How can one binder satisfy a surface where acidic and basic side chains lie among nonpolar ones? Burying a charge costs energy unless a partner replaces the lost water, while nonpolar groups need a close fit. That is the problem posed by a helix and its neighbouring strands and loops in an integrase DNA-binding domain-containing protein from Methylobacterium oxalidis.

Target sequence, possibly one domain of the protein: MAQRPHPFVIDIKPAWHTPGRYTYSVGRIGKPKSYSAQTFATFSEARLAAQAELNELITAWERDSA

Starting binder, a nanobody: QVQLQESGGGLVQPGGSLRLSCAASGFTFSNSIMRWYRQAPGEEREFVAFIGVNGGYTNYADSVKGRFTISRDNGKNTLYLQMNSLKPEDTAVYFCVATDYDGSVSWGQGTQVTVSS

Predicted starting complex, target first:
Amino acid sequence: MAQRPHPFVIDIKPAWHTPGRYTYSVGRIGKPKSYSAQTFATFSEARLAAQAELNELITAWERDSA
Amino acid sequence: QVQLQESGGGLVQPGGSLRLSCAASGFTFSNSIMRWYRQAPGEEREFVAFIGVNGGYTNYADSVKGRFTISRDNGKNTLYLQMNSLKPEDTAVYFCVATDYDGSVSWGQGTQVTVSS
């Protein structure tokens, strides 16, 4: 089995109803994304949370692919 | 077929505790990210807690940090939420949610938690 990039994407954006805060979404390419209901004070905090979820999805995906 | 069944909700006084359970079947539970969400009447669904596939990573909404603890037992295919120091604002239907690596998201039916004098 060839080593391939994972099929997940993350997105960080300003939270619409909470000015000055950020939210994230994580999804699989070709599937609808869902946005986090959680907001963060900074872009960096949102990105770290998104990365943590991404890492969990990659772990499960690699486990099933092995 | 994927099934998620929450239990353990009920009526409790402020300051009390409840432990919610979510029994999972029809999929490989240990490969799923698990979350709790809650929804009060007339409000949007709110994130409560997140737990990674092995149980080592957890994250909480600010409103519940220090009071709620998410955990999982992959041997029993069960997700838990220990809720301590409950407040009236915790009143909601609580939902167990599974996210599989294939992008599928599955929701439980919900269990009512009511915190009132």

Numbering is sequential along each chain and follows no antibody scheme. All structures and binding outcomes here are computed, not measured. Each trial mutates the best design so far, called the baseline.

Q: In the binder's CDR3, Y101 lies against target A60, W61 and D64, hydrogen-bonds to D64 and has a backbone hydrogen bond with target R28. What does Y to W at position 101 do?

A: The modelled interaction is about as strong as before, so the baseline stays. Tryptophan keeps the helix contacts and trades the R28 bond for packing, while binder N31 settles against target R63. The larger ring seems to offer no net gain.

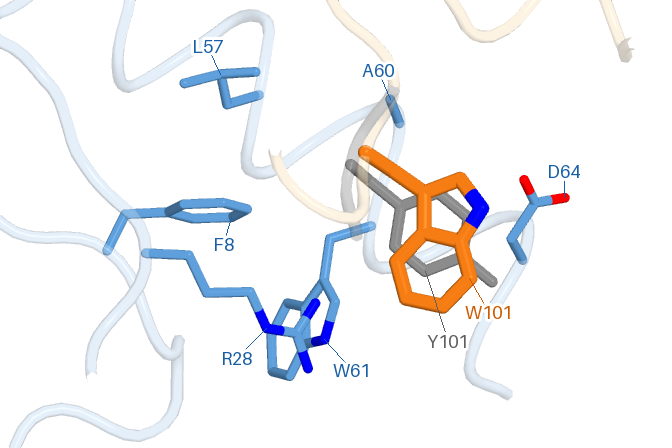
Y to W at position 101, with the old side chain gray, the new one orange and target residues, including R28, W61 and D64, blue. Throughout, dashed lines are the polar contacts of just the one model drawn; some don't hold up in repeat predictions, and the text doesn't count them.

Q: Binder V53, in CDR2, hydrogen-bonds through its backbone to target E56. How does V to F at position 53 fare?

A: The modelled interaction gets much weaker, and the binder has no reliable placement. A rigid aromatic ring may be too bulky this close to the helix.

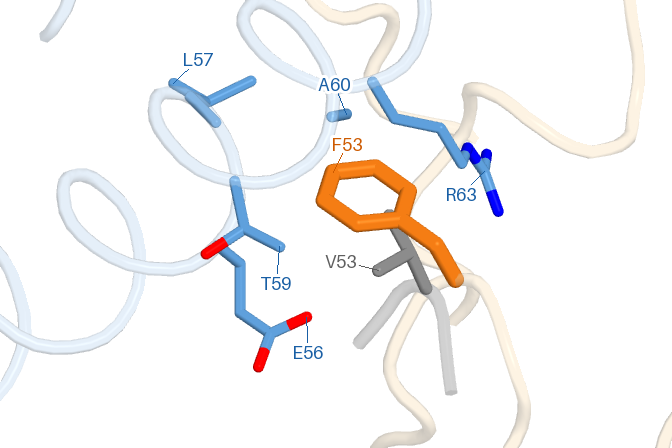
V to F at position 53, with target E56, T59 and A60.

Q: D102 in the binder's CDR3 only grazes target R28 and K31. What follows from D to Y at position 102?

A: A much weaker modelled interaction follows, with no trustworthy geometry. Even without close contact, the aspartate may provide useful attraction to these two basic residues.

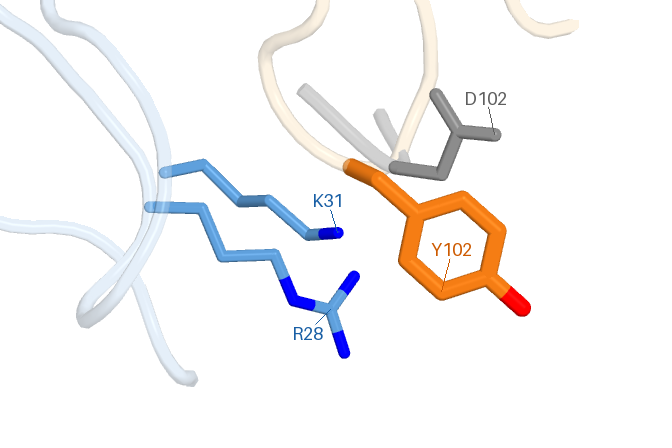
D to Y at position 102, with target R28 and K31.

Q: Binder R35, in CDR1, forms a salt bridge with target E53. What about R to Y at position 35?

A: This greatly weakens the modelled interaction and leaves the new contacts uncertain. Neutral tyrosine cannot replace the salt bridge, which probably leaves E53 poorly compensated.

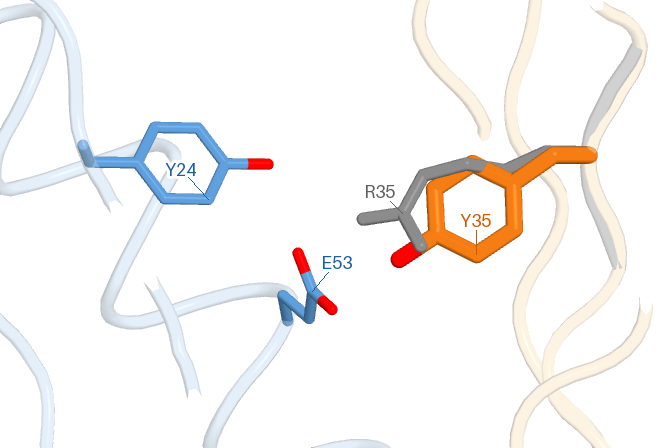
R to Y at position 35, overlaid on the baseline pose, with target Y24 and E53.

Q: In the binder, CDR2's N59 hydrogen-bonds to target Q38, and D102 lies near target R28 and K31. What if N to I at position 59 accompanies D to Y at position 102?

A: The modelled interaction is far weaker, and the complex is poorly defined. Isoleucine's side chain cannot hydrogen-bond, but its share is unclear because the tyrosine causes a large loss alone.

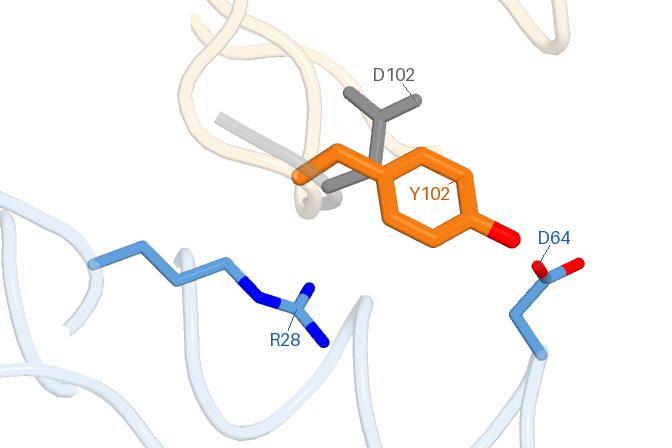
D to Y at position 102, with target R28 and D64.

Q: Binder F50, in CDR2, rests on target E53 and E56, while binder Y101 covers target A60, W61 and D64. How do F to V at position 50 and Y to L at position 101 fare together?

A: The pair weakens the modelled interaction, and no dependable arrangement emerges. Removing two rings may reduce packing along the helix, though neither mutation is isolated.

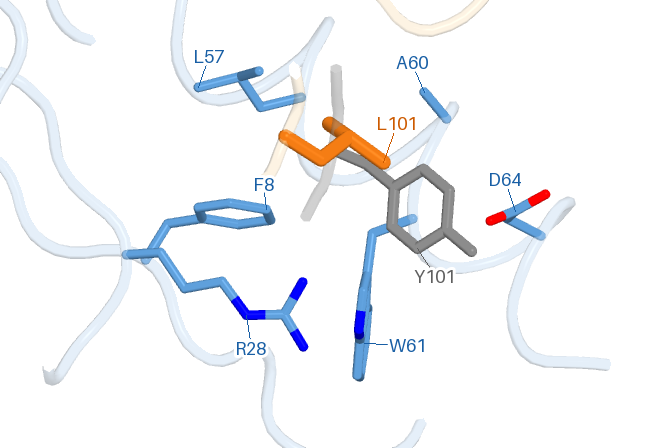
Y to L at position 101, with target A60, W61 and D64.

Q: Binder D100, in CDR3, brushes target L57. What comes of D to E at position 100?

A: The modelled interaction is essentially unchanged, and the mutation is not kept. Glutamate also scarcely reaches L57, although binder N31 gains contacts with target A60 and R63. An extra methylene apparently matters little at this peripheral position.

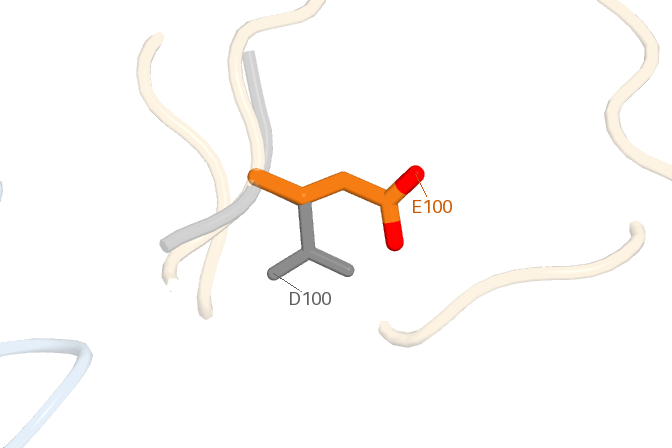
D to E at position 100, with no target residue near enough to draw.

Q: Binder G52, in CDR2, hardly meets target E56, whereas binder Y101 contacts target R28, A60, W61 and D64. What happens with G to R at position 52 plus Y to D at position 101?

A: The modelled interaction becomes much weaker, with no clear binding geometry. Arginine may not fit where glycine sits, but this trial cannot separate the two mutations.

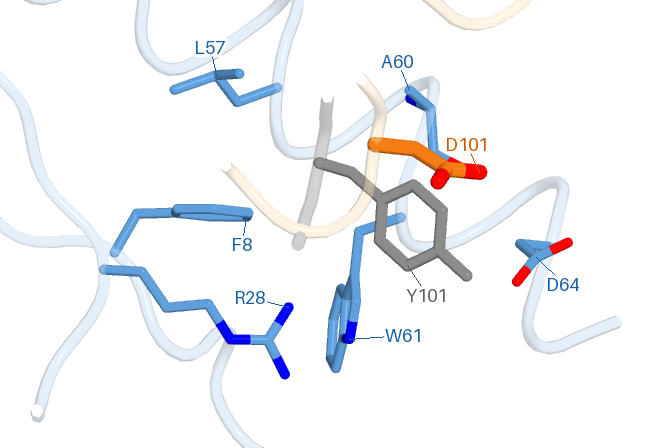
Y to D at position 101, overlaid on the baseline pose, with target R28, W61 and D64.

Q: Binder N59 offers its amide to target Q38. What does N to W at position 59 do?

A: It makes the modelled interaction far weaker and the placement unreliable. A large indole probably cannot reproduce the compact pairing of two amides.

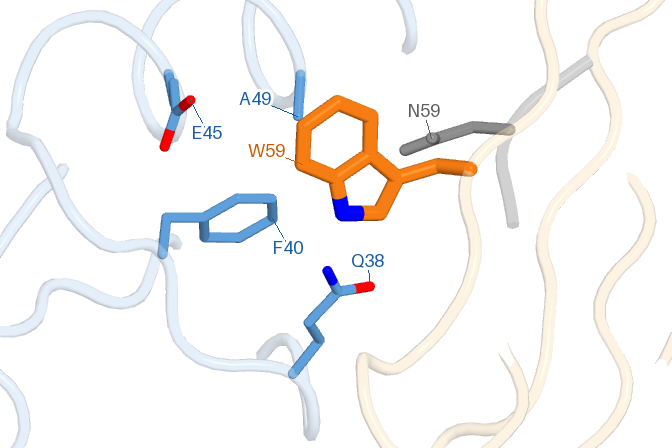
N to W at position 59, with target Q38, F40 and A49.

Q: Binder N54, in CDR2, hydrogen-bonds to target R63. How does N to R at position 54 turn out?

A: The modelled interaction weakens. The new contacts are uncertain, but repulsion is plausible when a hydrogen-bond acceptor beside R63 becomes another positive charge.

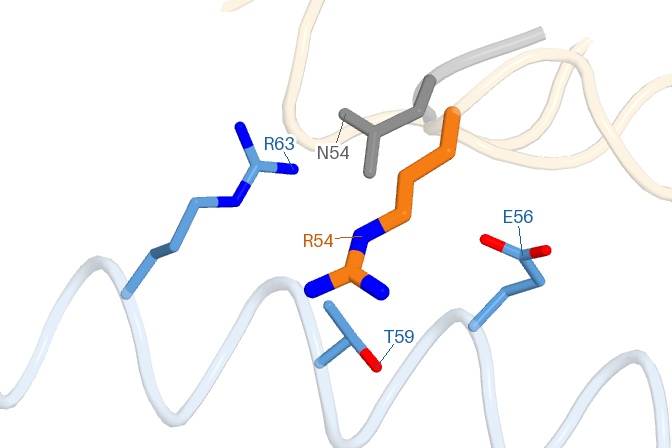
N to R at position 54, with target E56, T59 and R63.

Q: Binder N31, in CDR1, also hydrogen-bonds to target R63. What about N to D at position 31?

A: The result is a weaker modelled interaction without a settled pose. Aspartate could attract R63, but it loses the amide's hydrogen-bond donor and may repel nearby target D64.

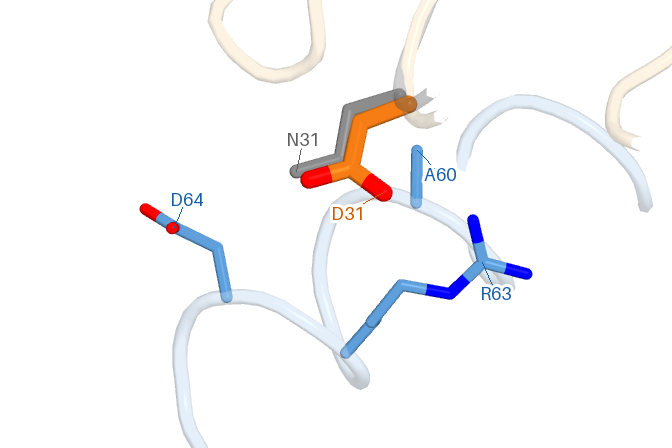
N to D at position 31, overlaid on the baseline pose, with target A60, R63 and D64.

Q: The backbone of binder S30, in CDR1, bonds to target R63, and binder D102 skirts target R28 and K31. What follows from S to F at position 30 with D to S at position 102?

A: Together they weaken the modelled interaction and leave its geometry in doubt. Added bulk at 30, lost charge at 102, or both could be responsible.

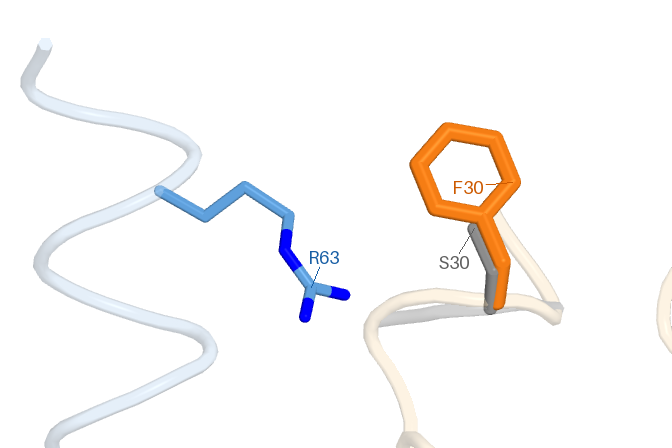
S to F at position 30, overlaid on the baseline pose, with target R63.

Q: Binder R35 pairs with target E53, and binder Y57, in CDR2, leans on target A52. What do R to K at position 35 and Y to D at position 57 do?

A: The modelled interaction gets much weaker, with no reliable contacts to inspect. Lysine keeps the charge but lacks arginine's reach, and aspartate gives up aromatic packing. Either may matter.

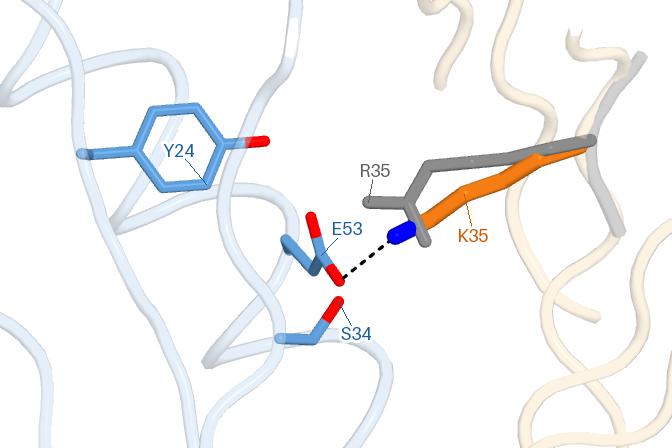
R to K at position 35, with target Y24, S34 and E53.

Q: Binder G52 makes only marginal contact with target E56. How does G to N at position 52 fare?

A: The modelled interaction is far weaker, and the binder cannot be placed with confidence. The loop may need glycine's small size or its backbone freedom.

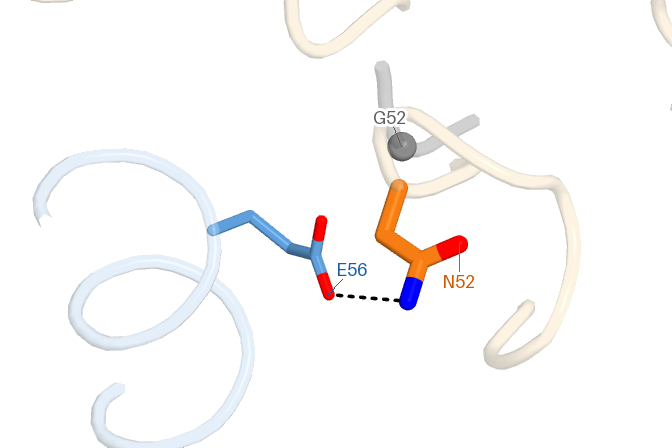
G to N at position 52, with target E56.

Q: With binder R35 bridging to target E53 and binder G52 just reaching target E56, what comes of R to H at position 35 plus G to Y at position 52?

A: The modelled interaction weakens sharply, and the pose is uncertain. Histidine is short and mostly neutral, while tyrosine may crowd the loop, consistent with the single mutations at both positions.

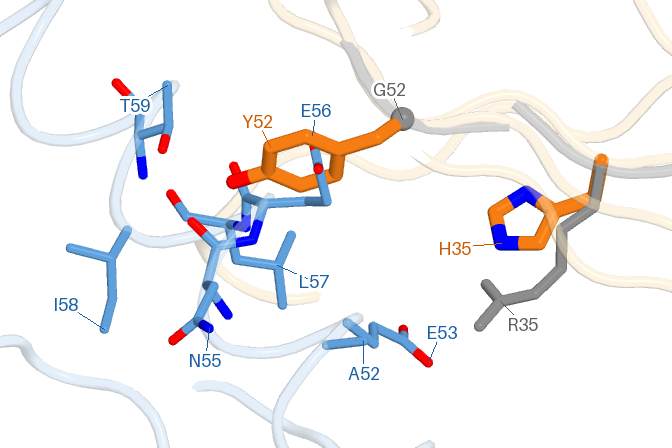
R to H at position 35 and G to Y at position 52, overlaid on the baseline pose, with target E53 and E56.

Q: Binder V53 holds target E56 through a backbone hydrogen bond. What does V to L at position 53 do?

A: The modelled interaction gets stronger, and this becomes the baseline. Leucine keeps the bond and packs against target T59 and A60. Binder N31 gains packing and a hydrogen bond to A60's backbone, while binder F50 loses contact with E56 and binder N54 loses its bond to target R63. Leucine seems to extend valine's reach without phenylalanine's rigid bulk.

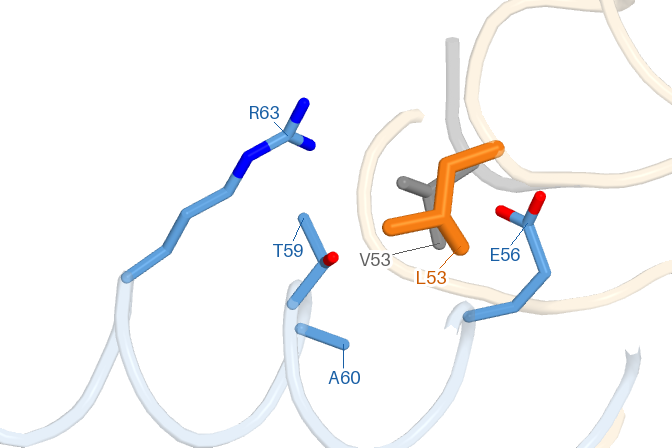
V to L at position 53, with target E56, T59 and A60.

Q: Binder G103, in CDR3, has no consistent contact with the target. What about G to L at position 103?

A: This strengthens the modelled interaction, so L103 joins L53 in the baseline. Leucine nestles against target F8, V26, G27, R28 and L57. Binder D102 gains a salt bridge with R28, and binder Y37 swaps a bond to the backbone of target S36 for packing on target A37. Burial of a largely nonpolar patch is the likely benefit.

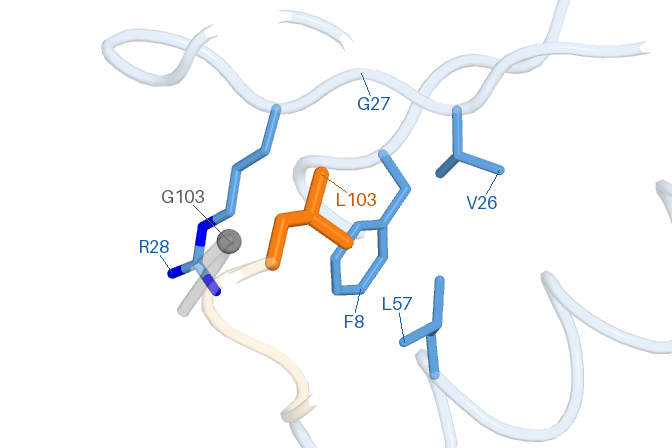
G to L at position 103, with target F8, V26, G27, R28 and L57.

Q: Binder L53 now lies against target E56, T59 and A60, and binder Y57 against target A52. What follows from L to T at position 53 with Y to S at position 57?

A: A much weaker modelled interaction results, with no dependable pose, and the baseline stands. Both replacements are smaller and more polar, so lost packing is likely, though their shares are unknown.

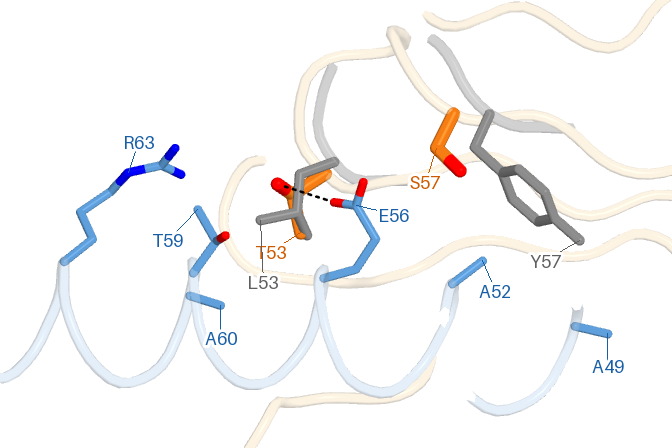
L to T at position 53 and Y to S at position 57, with target A52, E56, T59 and A60.

Q: Binder I33, in CDR1, touches target E53, E56 and L57, while binder Y101 covers target A60 and W61 and bonds to target R28 and D64. How do I to V at position 33 and Y to D at position 101 fare?

A: The modelled interaction grows stronger, and both mutations enter the baseline. V33 keeps E56 and L57 but releases E53. D101 retains the packing and the backbone bond to R28, yet loses the D64 bond and puts like charges close together. Binder N31 gains a hydrogen bond to D64, and binder Y37 regains its bond to target S36. These contacts do not clearly explain the gain, and neither mutation can be credited alone. Tolerance of D101 here suggests that arginine at 52 drove the loss when those two were paired.

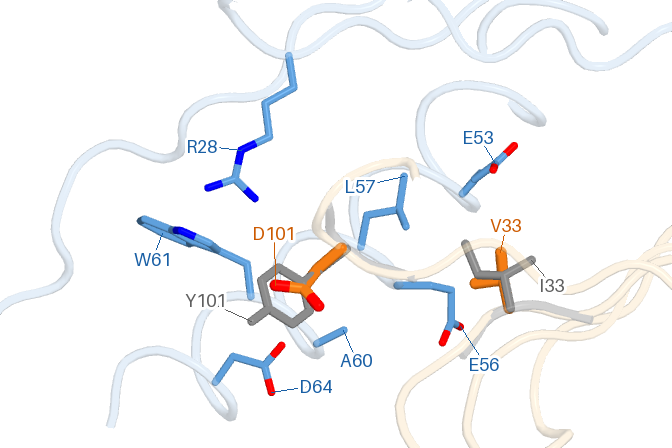
I to V at position 33 and Y to D at position 101, with target R28, E56, L57 and D64.

The best design overall carries V33, L53, D101 and L103. Its modelled interaction is much stronger than the starting design's, and its interface is predicted with confidence.

Final sequence: QVQLQESGGGLVQPGGSLRLSCAASGFTFSNSVMRWYRQAPGEEREFVAFIGLNGGYTNYADSVKGRFTISRDNGKNTLYLQMNSLKPEDTAVYFCVATDDDLSVSWGQGTQVTVSS

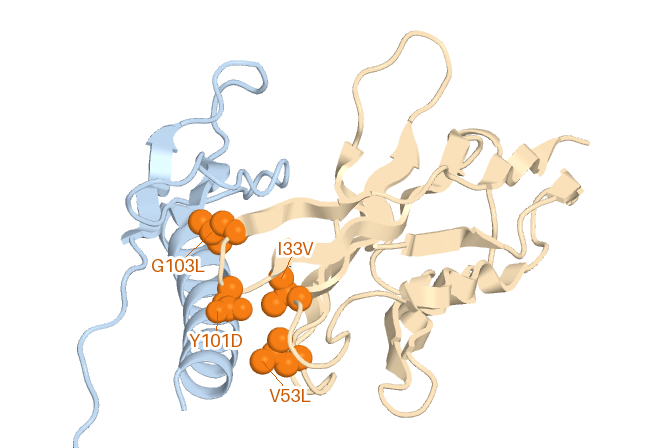
The final complex, with the target pale blue, the binder pale orange and side chains that differ from the start as orange spheres.

For this target, the predictions favor well-fitted aliphatic side chains: leucine at binder position 53 against target T59 and A60, and leucine at 103 against target F8 and V26. They also favor complementary charges, with binder R35 meeting target E53 and binder D102 meeting target R28 and K31. Neutral amides suit binder position 31, beside target R63 and D64, and position 59, beside target Q38. The binder's aromatic Y37, F47, F50 and Y57 supply further packing, although none is tested alone, and its V33 and D101 are supported only as a pair.

In the binder, the predictions argue against replacing G52 with larger residues, putting aromatic bulk at 53 or 59, removing the charge at 35 or 102, and adding a positive charge at 54 or a negative one at 31.